An arginine in a loop of the target, with a leucine and an alanine just before it, was the most distinctive residue of this site, and acidic residues on nearby helices lined another side. The target was an ArsR family transcriptional regulator from a Candidatus Woesearchaeota archaeon, possibly just one domain of it, and the binder was a nanobody of 124 residues.

Target sequence: MPKIGEKKIKKIKEEVLALLYDSPMNPLFTSKIADEIIRDEEFTLKILKELYTDGLINEIKTNQTGREFLARRKWTLKPTVYAQYKQLINH

Starting nanobody: QVQLVESGGGLVQAGGSLRLSCAASERTSRIYESGWFRQAPGKEREFVAAISRGGSETDYADSVKGRFTISRDNNKNTISLQMNSLKPEDTAVYYCAALTDPDYDDSEDYYDHWGQGTQVTVSS

Backbone model:
């Protein structure tokens, strides 16, 4: 598999965060994020897990009525991260 | 329309293995989640395993964790269930199911396409 450099990984992470910022009220499935950034789902999930571990995003395992998804997961920015991001782009 | 056809069921002794296969009429890249369910006589249908389109997001019922493995092969348009260390309580009709709407998240009737099932019988 081709290697992706650390600098490019950082830019892809910023792209994911921007995408999630643009959808603050509607968490996104891994597949939707992958399609939007034009990457395969395995790679996208690794990026999302890193952002989750970094404390930047939440993993959503349930739909709006509280029922669990079976395999898929949704993702959204943490509220504090959204506020920080908003301050940065509106400054 | 997606059509799903299961195969690989049969009679096997306890401790044995079977591999179920589910052939999809559409490319599996258009299946955003798929899974296996089972129904024993006189019981309600129960969840067994699920897998995402990319194959990296999976879940299993507690009763099968460590014994069953779900996988997909997009080249063959198949979703498979490897069943190891089979027990008599695994006896059931096994159904393949799929979700073809990428944004669907209503947990009621979650999967929109179902196969007709394949019988697995585990003798003691």
């Amino acid at each position: 598999m081709p290697k992706i450099g650390e600098k490019k990984i950082k830019k892809i992470k910023e792209e994911v965060l921007a995408l999630l910022y643009d959808s603050p009220m509607n968490p996104l499935f891994t597949s939707k994020i992958a399609d939007e950034i034009i990457r395969d789902e395995e790679f996208t999930l690794k990026i999302l897990k890193e952002l989750y571990t970094d404390g930047l995003i939440n993993e959503i395992k349930t739909n709006q009525t509280g029922r669990e998804f079976l395999a898929r997961r949704k993702w959204t920015l943490k509220p504090t991260v959204y506020a920080q991001y908003k301050q940065l782009i509106n400054h | 329309q997606v059509q799903l056809v299961e195969s690989g069921g049969g009679l096997v002794q306890a401790g044995g293995s079977l591999r179920l296969s589910c052939a999809a009429s559409e490319r599996t890249s258009r299946i955003y989640e798929s899974g296996w369910f089972r129904q024993a006589p006189g019981k309600e249908r129960e969840f067994v395993a699920a897998i995402s389109r990319g194959g990296s997001e999976t879940d299993y019922a507690d009763s099968v964790k460590g014994r069953f493995t779900i996988s997909r092969d997009n080249n063959k348009n198949t979703i498979s269930l490897q069943m190891n260390s089979l027990k008599p309580e695994d006896t059931a009709v096994y159904y393949c199911a799929a979700l073809t709407d990428p944004d669907y998240d209503d947990s009621e009737d979650y999967y929109d396409h179902w196969g007709q099932g394949t019988q697995v019988t585990v003798s003691s």

All structures and changes in binding described here were predicted, and none was measured. Numbering runs sequentially along each chain, with no antibody scheme applied. Each variant was built on and compared with the template, meaning the best design so far, and every substitution was in the binder.

At the start, the binder's Glu33 in CDR1 lay against the target's Leu70, Ala71 and Arg72. CDR2 reached toward the target's Asp35, Glu41 and Leu45, while CDR3 met its Asn63, Arg67, Phe69 and Lys74.

## Ser52

With asparagine in place of Ser52 in CDR2, predicted binding was stronger. The serine had only grazed the target's Ala71 and Arg72, whereas the asparagine rested against Ala71, probably filling the space better.

The rest of the loop adjusted. The binder's Arg53 gained a hydrogen bond to the backbone of target Ser31, its Ser56 met target Glu42, and its Glu57 paired with target Lys49. Glu57 also let go of target Thr30, and the backbone of binder Gly54 lost its hydrogen bond to target Glu41. This variant became the template.

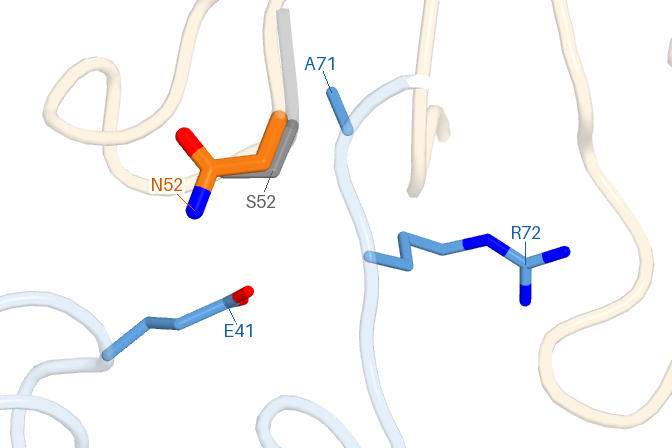
Asparagine in place of Ser52 near target Glu41, Ala71 and Arg72, with the old side chain gray, the new one orange and the target's residues blue. These views use one predicted model apiece and draw its polar contacts as dashes; some don't hold up in repeat predictions, and the text doesn't count them.

## Gly54 and Leu99

Lysine in place of Gly54, together with serine in place of Leu99, was strongly disfavored by the calculation. No reliable pose emerged. Gly54 had sat at the edge of the target's Glu41 and Glu42, where a lysine might seem welcome, while Leu99 in CDR3 had leaned on target Arg72. Either crowding in CDR2 or the loss of that nonpolar support could have been responsible.

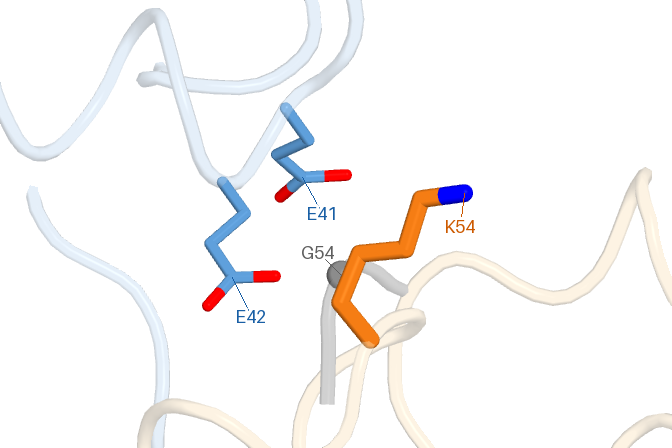
Lysine in place of Gly54, with target Glu41 and Glu42.

## Asn52

Computed binding went down sharply with aspartate in place of Asn52. The asparagine had rested on target Ala71, but this variant could not be placed with confidence. The two side chains are nearly the same size, so the likely trouble was a negative charge near target Glu41, or the loss of the amide as a hydrogen bond donor.

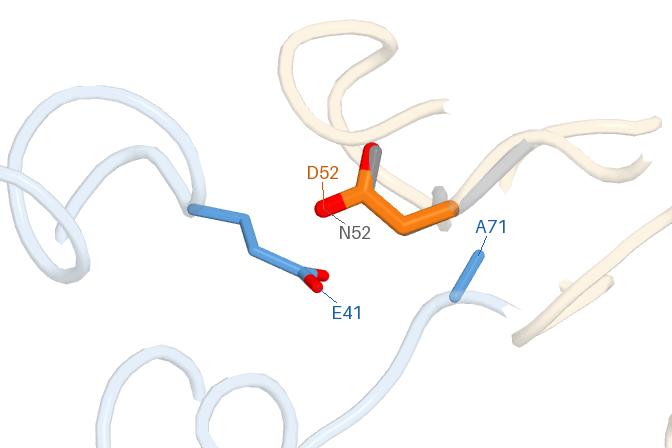
Aspartate in place of Asn52, laid onto the earlier design's pose, with target Glu41 and Ala71.

## Asn52 again

Leucine in place of Asn52 came out far behind in the prediction. It kept the contact with target Ala71 and added one with Arg72, and the binder's Phe37 reached target Leu70. However, binder Ala50 left Leu70, binder Arg53 lost its bond to the target's Ser31 backbone, and binder Glu57 lost its salt bridge with target Arg73. A hydrophobic side chain here apparently unsettled the polar contacts around it.

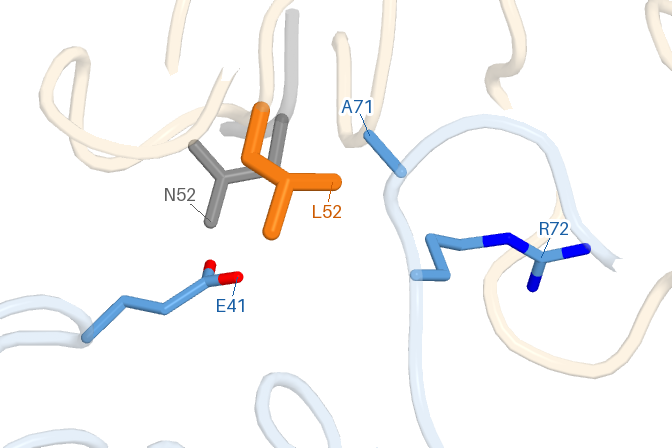
Leucine in place of Asn52, with target Glu41, Ala71 and Arg72.

## Ala50

Serine in place of Ala50 in CDR2 was expected to hurt badly, and it left the docking uncertain. The alanine's methyl group had touched target Leu70. A hydroxyl pressed against a leucine would give up water without finding a partner, which may explain so large a cost for so small a change.

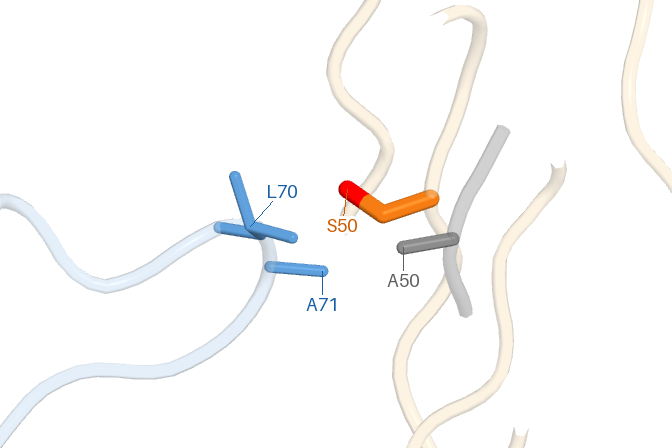
Serine in place of Ala50, with target Leu70 and Ala71.

## Gly54 and Ser56

With aspartate in place of both Gly54 and Ser56, predicted binding was much weaker. The glycine had been close to the target's Glu41 and Glu42, and the serine had lain against Glu42. No convincing complex formed, plausibly because new carboxylates faced an acidic helix, though the share of each substitution was unknown.

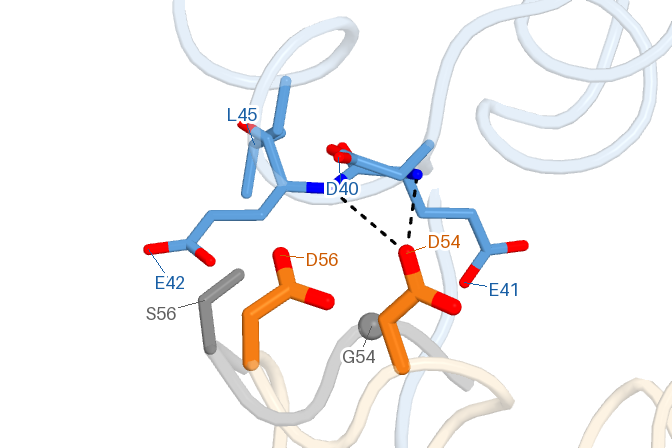
Aspartate in place of Gly54 and Ser56, with target Asp40, Glu41, Glu42 and Leu45.

## Arg53 and Asp105

Asparagine in place of Arg53 and tryptophan in place of Asp105 together sent computed binding far down. Arg53 had formed salt bridges with the target's Asp35 and Glu41. Asp105, in CDR3, had paired with target Lys74 while nestling among its Phe29, Asn63 and Phe69. Neither replacement carried a charge, and losing complementary charges on both sides of the site may be why no dependable pose remained.

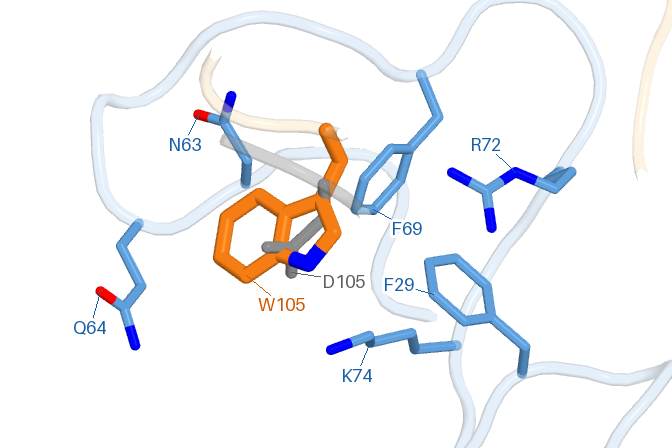
Tryptophan in place of Asp105, with target Phe29, Asn63, Phe69 and Lys74.

## Glu57 and Tyr111

The calculation heavily disfavored proline in place of Glu57 combined with phenylalanine in place of Tyr111. Glu57 in CDR2 had lain on target Leu45 and paired with its Lys49 and Arg73, while Tyr111 in CDR3 had touched target Leu70. The variant's position on the target was unresolved. Proline, which removes the charge and constrains the backbone, seemed the likelier cause, but it was not tested alone.

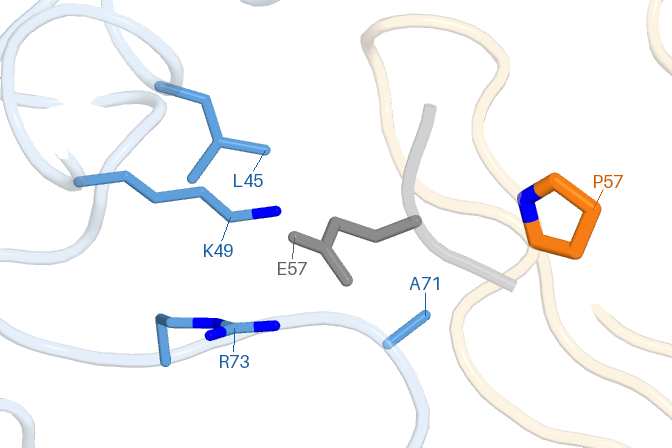
Proline in place of Glu57, laid onto the earlier design's pose, with target Leu45, Lys49 and Arg73.

## Glu57 and Tyr110

A variant with arginine in place of Glu57 and lysine in place of Tyr110 fell far behind in the prediction and had no trustworthy pose. Glu57 had faced the target's Lys49 and Arg73, and Tyr110 in CDR3 had covered its Arg67 and Leu70. Both substitutions brought positive charge toward basic residues, so repulsion was a reasonable suspect.

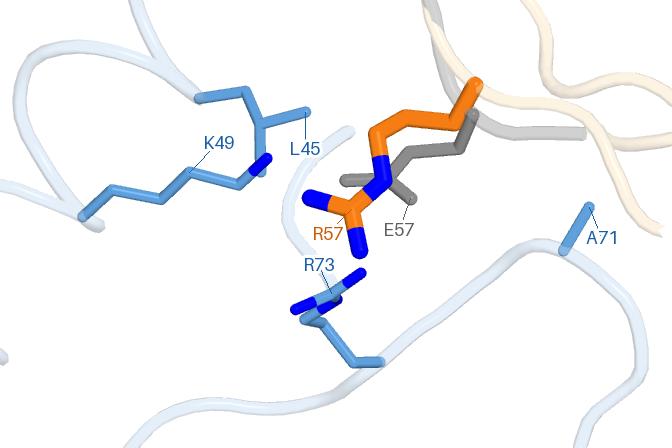
Arginine in place of Glu57, laid onto the earlier design's pose, with target Leu45, Lys49 and Arg73.

## Glu33

Predicted binding was far weaker with arginine in place of Glu33. The glutamate had lain along the target's Leu70, Ala71 and Arg72, hydrogen bonding to the backbone of the latter two and forming a salt bridge with Arg72. Arginine could not be expected to accept those hydrogen bonds and would confront a like charge, consistent with the lack of a credible pose.

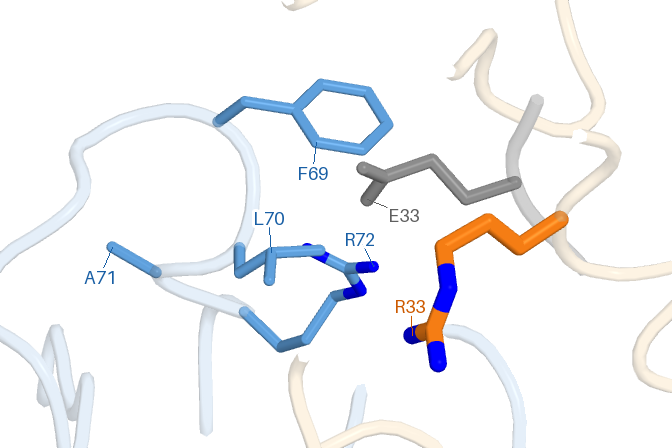
Arginine in place of Glu33, with target Leu70, Ala71 and Arg72.

## Asn52 and Asp106

Tyrosine in place of both Asn52 and Asp106 was expected to hurt a great deal. Asn52 had fitted against target Ala71, whereas Asp106 in CDR3 had only skimmed the target's Asn63 and Arg67. The model settled on no clear arrangement. An aromatic ring may have been too large for position 52, although the other tyrosine could also have contributed.

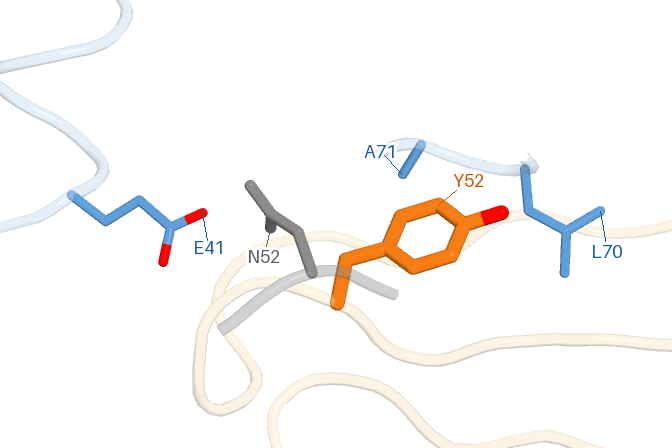
Tyrosine in place of Asn52, with target Glu41, Leu70 and Ala71.

## Glu57

With arginine in place of Glu57 as the only substitution, computed binding went down. The salt bridges to the target's Lys49 and Arg73 disappeared, and the new arginine lay against Arg73, positive charge beside positive charge. The loss was milder than in the variant that also had lysine in place of Tyr110, suggesting that the lysine had added a cost of its own.

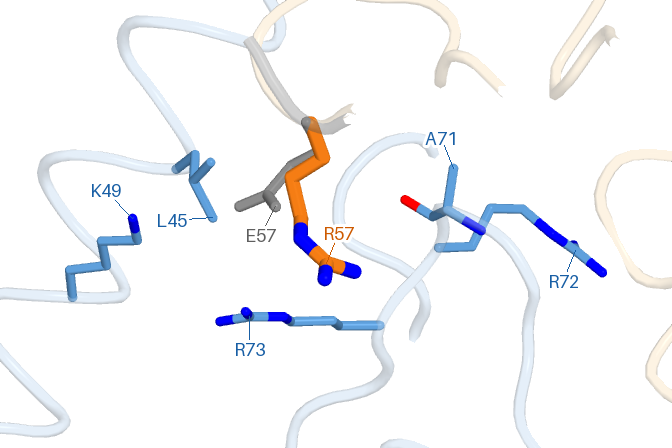
Arginine in place of Glu57, with target Leu45, Lys49 and Arg73.

## Back to Asn52

Glutamine in place of Asn52 was disfavored by the calculation. It still touched target Ala71 and also reached target Glu41, forming a hydrogen bond. Those contacts did not explain the loss; the longer side chain may have fitted the space less comfortably.

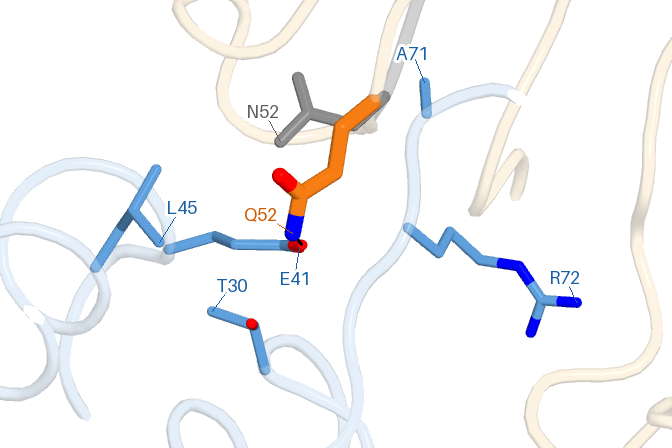
Glutamine in place of Asn52, with target Glu41, Ala71 and Arg72.

## Asp59

Asparagine in place of Asp59 in CDR2 came out ahead in the prediction. The aspartate had made little contact with target Leu70, while the asparagine formed a hydrogen bond to its backbone. An amide can donate to a backbone carbonyl where a carboxylate cannot, which probably accounted for the gain. The substitution joined Asn52 in the template.

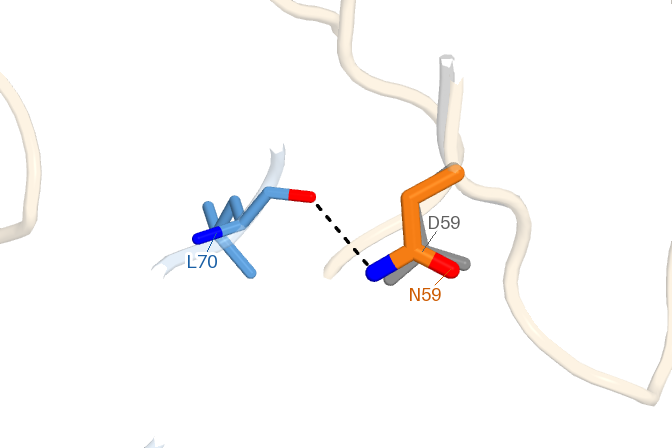
Asparagine in place of Asp59, with target Leu70.

## Ser107

Proline in place of Ser107 in CDR3 left predicted binding essentially unchanged. The backbone hydrogen bond from this position to target Arg67 survived, and the ring added contact with the target's Asn63 and Arg67. The loop evidently tolerated proline without profiting from it, and the template kept serine.

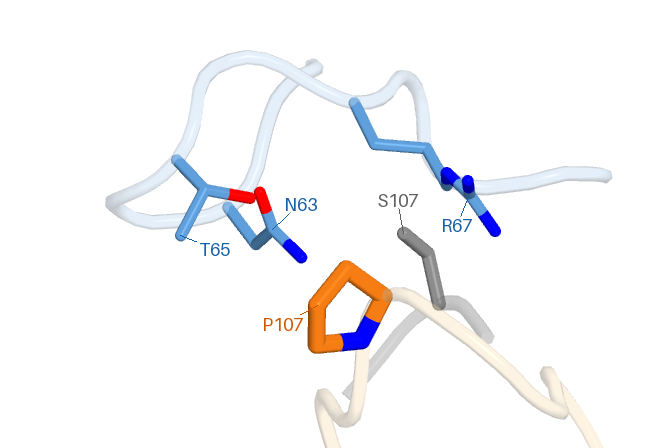
Proline in place of Ser107, with target Asn63, Thr65 and Arg67.

## Glu33 and Arg53

Computed binding dropped steeply with glutamine in place of Glu33 and isoleucine in place of Arg53, and the binding mode became uncertain. Glutamine kept the shape of Glu33 but not the charge that had paired with target Arg72. Isoleucine offered nothing polar to the target's Ser31, Asp35 or Glu41, the partners of Arg53. The two effects could not be separated.

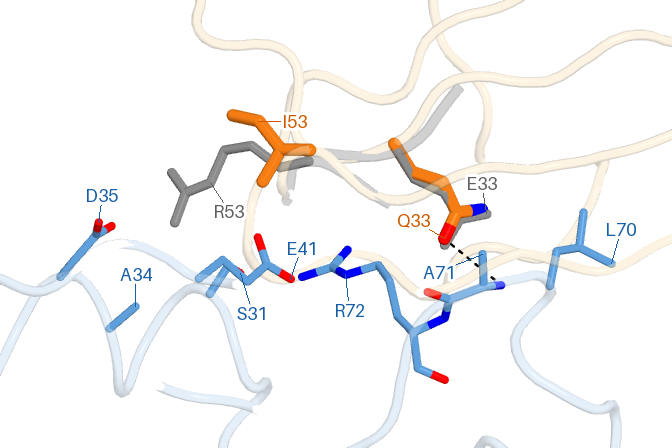
Glutamine in place of Glu33 and isoleucine in place of Arg53, with target Ser31, Asp35, Glu41 and Arg72.

## Arg53

Tyrosine in place of Arg53 made predicted binding weaker. The ring only brushed target Glu41, giving up the arginine's salt bridges and its bond to the target's Ser31 backbone. The binder's Arg30 stepped in to pair with target Asp35 and Glu41, and the backbone of binder Pro102 bonded to target Arg72. This partial compensation suggested that the acidic patch favored a positive partner.

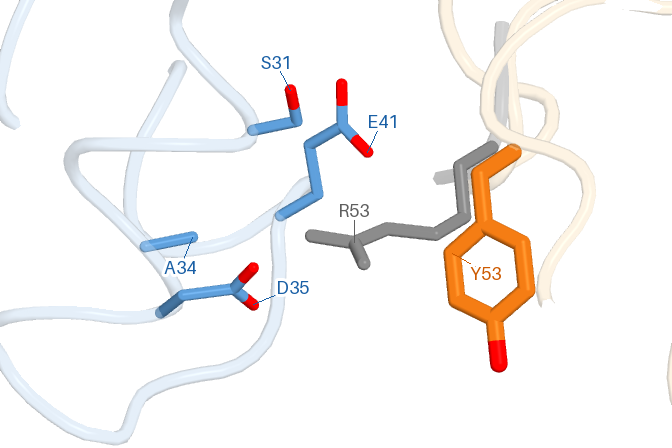
Tyrosine in place of Arg53, with target Ser31, Ala34, Asp35 and Glu41.

## Tyr104 and Tyr111

Serine in place of Tyr104 together with histidine in place of Tyr111, both in CDR3, was favored by the calculation. Position 104 bonded to target Arg72 through its own backbone before and after, so that contact needed no ring. His111 touched target Leu70 less than the tyrosine had, and the backbone of binder Ser107 lost its bond to target Arg67. The contacts offered no explanation for the gain, and neither substitution could be credited alone. Both were carried into the template.

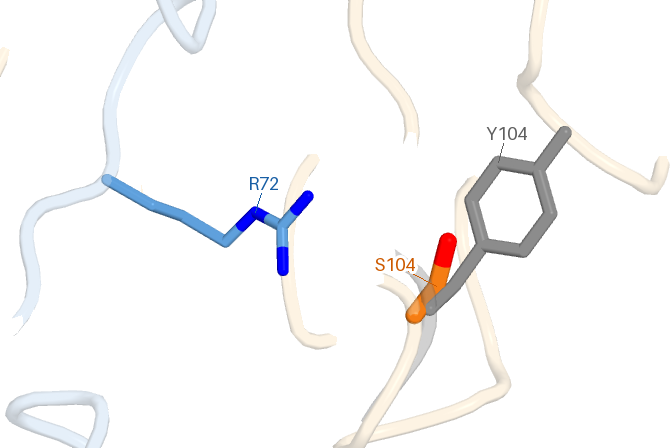
Serine in place of Tyr104, with target Arg72.

## Ser107 again

On the updated template, proline in place of Ser107 came out about level in the prediction. The serine now only skirted the target's Asn63, Arg67, Glu68 and Phe69, and proline sat more closely against them. Extra contact again brought no clear benefit, so the substitution was not kept.

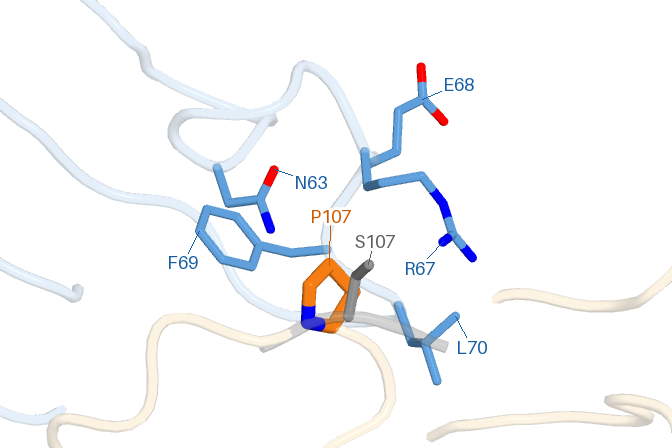
Proline in place of Ser107, with target Asn63, Arg67, Glu68 and Phe69.

## The design and its target

The best design carried asparagine in place of both Ser52 and Asp59, serine in place of Tyr104 and histidine in place of Tyr111. Its predicted binding was much stronger than that of the starting nanobody, although the modelled interface was only moderately confident.

Final nanobody: QVQLVESGGGLVQAGGSLRLSCAASERTSRIYESGWFRQAPGKEREFVAAINRGGSETNYADSVKGRFTISRDNNKNTISLQMNSLKPEDTAVYYCAALTDPDSDDSEDYHDHWGQGTQVTVSS

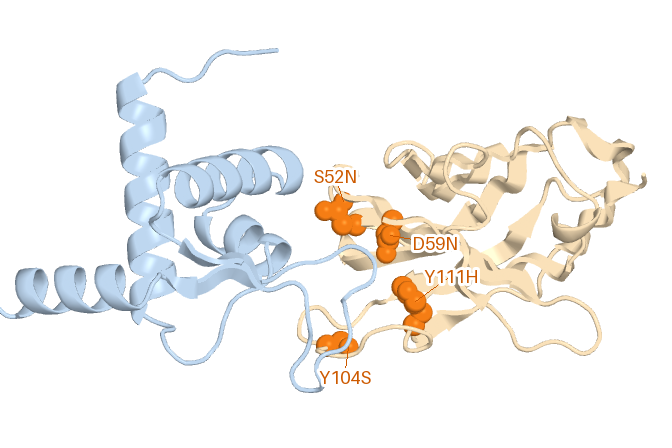
The whole final complex, with the target pale blue, the binder pale orange and the side chains that differ from the start as orange spheres.

The predictions favored a binder that gripped the target's loop from Leu70 to Arg72. Binder Glu33 supplied an acid for Arg72 and the adjoining backbone, with Leu99 alongside. The binder's Phe47, Ala50 and Tyr110 gave target Leu70 a nonpolar surround, and Asn59 bonded to its backbone. At binder position 52, against target Ala71, a compact neutral amide did best.

Around that core, the calculation preferred matched charges: binder Arg53 for target Asp35 and Glu41, and binder Glu57 for target Arg73. The binder's Asp105 and Glu108 likewise paired with target Lys74 and Arg67, though neither was tested alone. Binder positions 104 and 111 did not need tyrosine, and 107 accepted serine or proline.

The predictions argued against reversing the charge at binder positions 33 or 57, removing it at 53, adding a hydroxyl at 50, or putting an acidic, hydrophobic or longer side chain at 52. On the weaker evidence of paired substitutions, they also disfavored new acids facing the target's Glu41 and Glu42, and a lysine at binder position 110.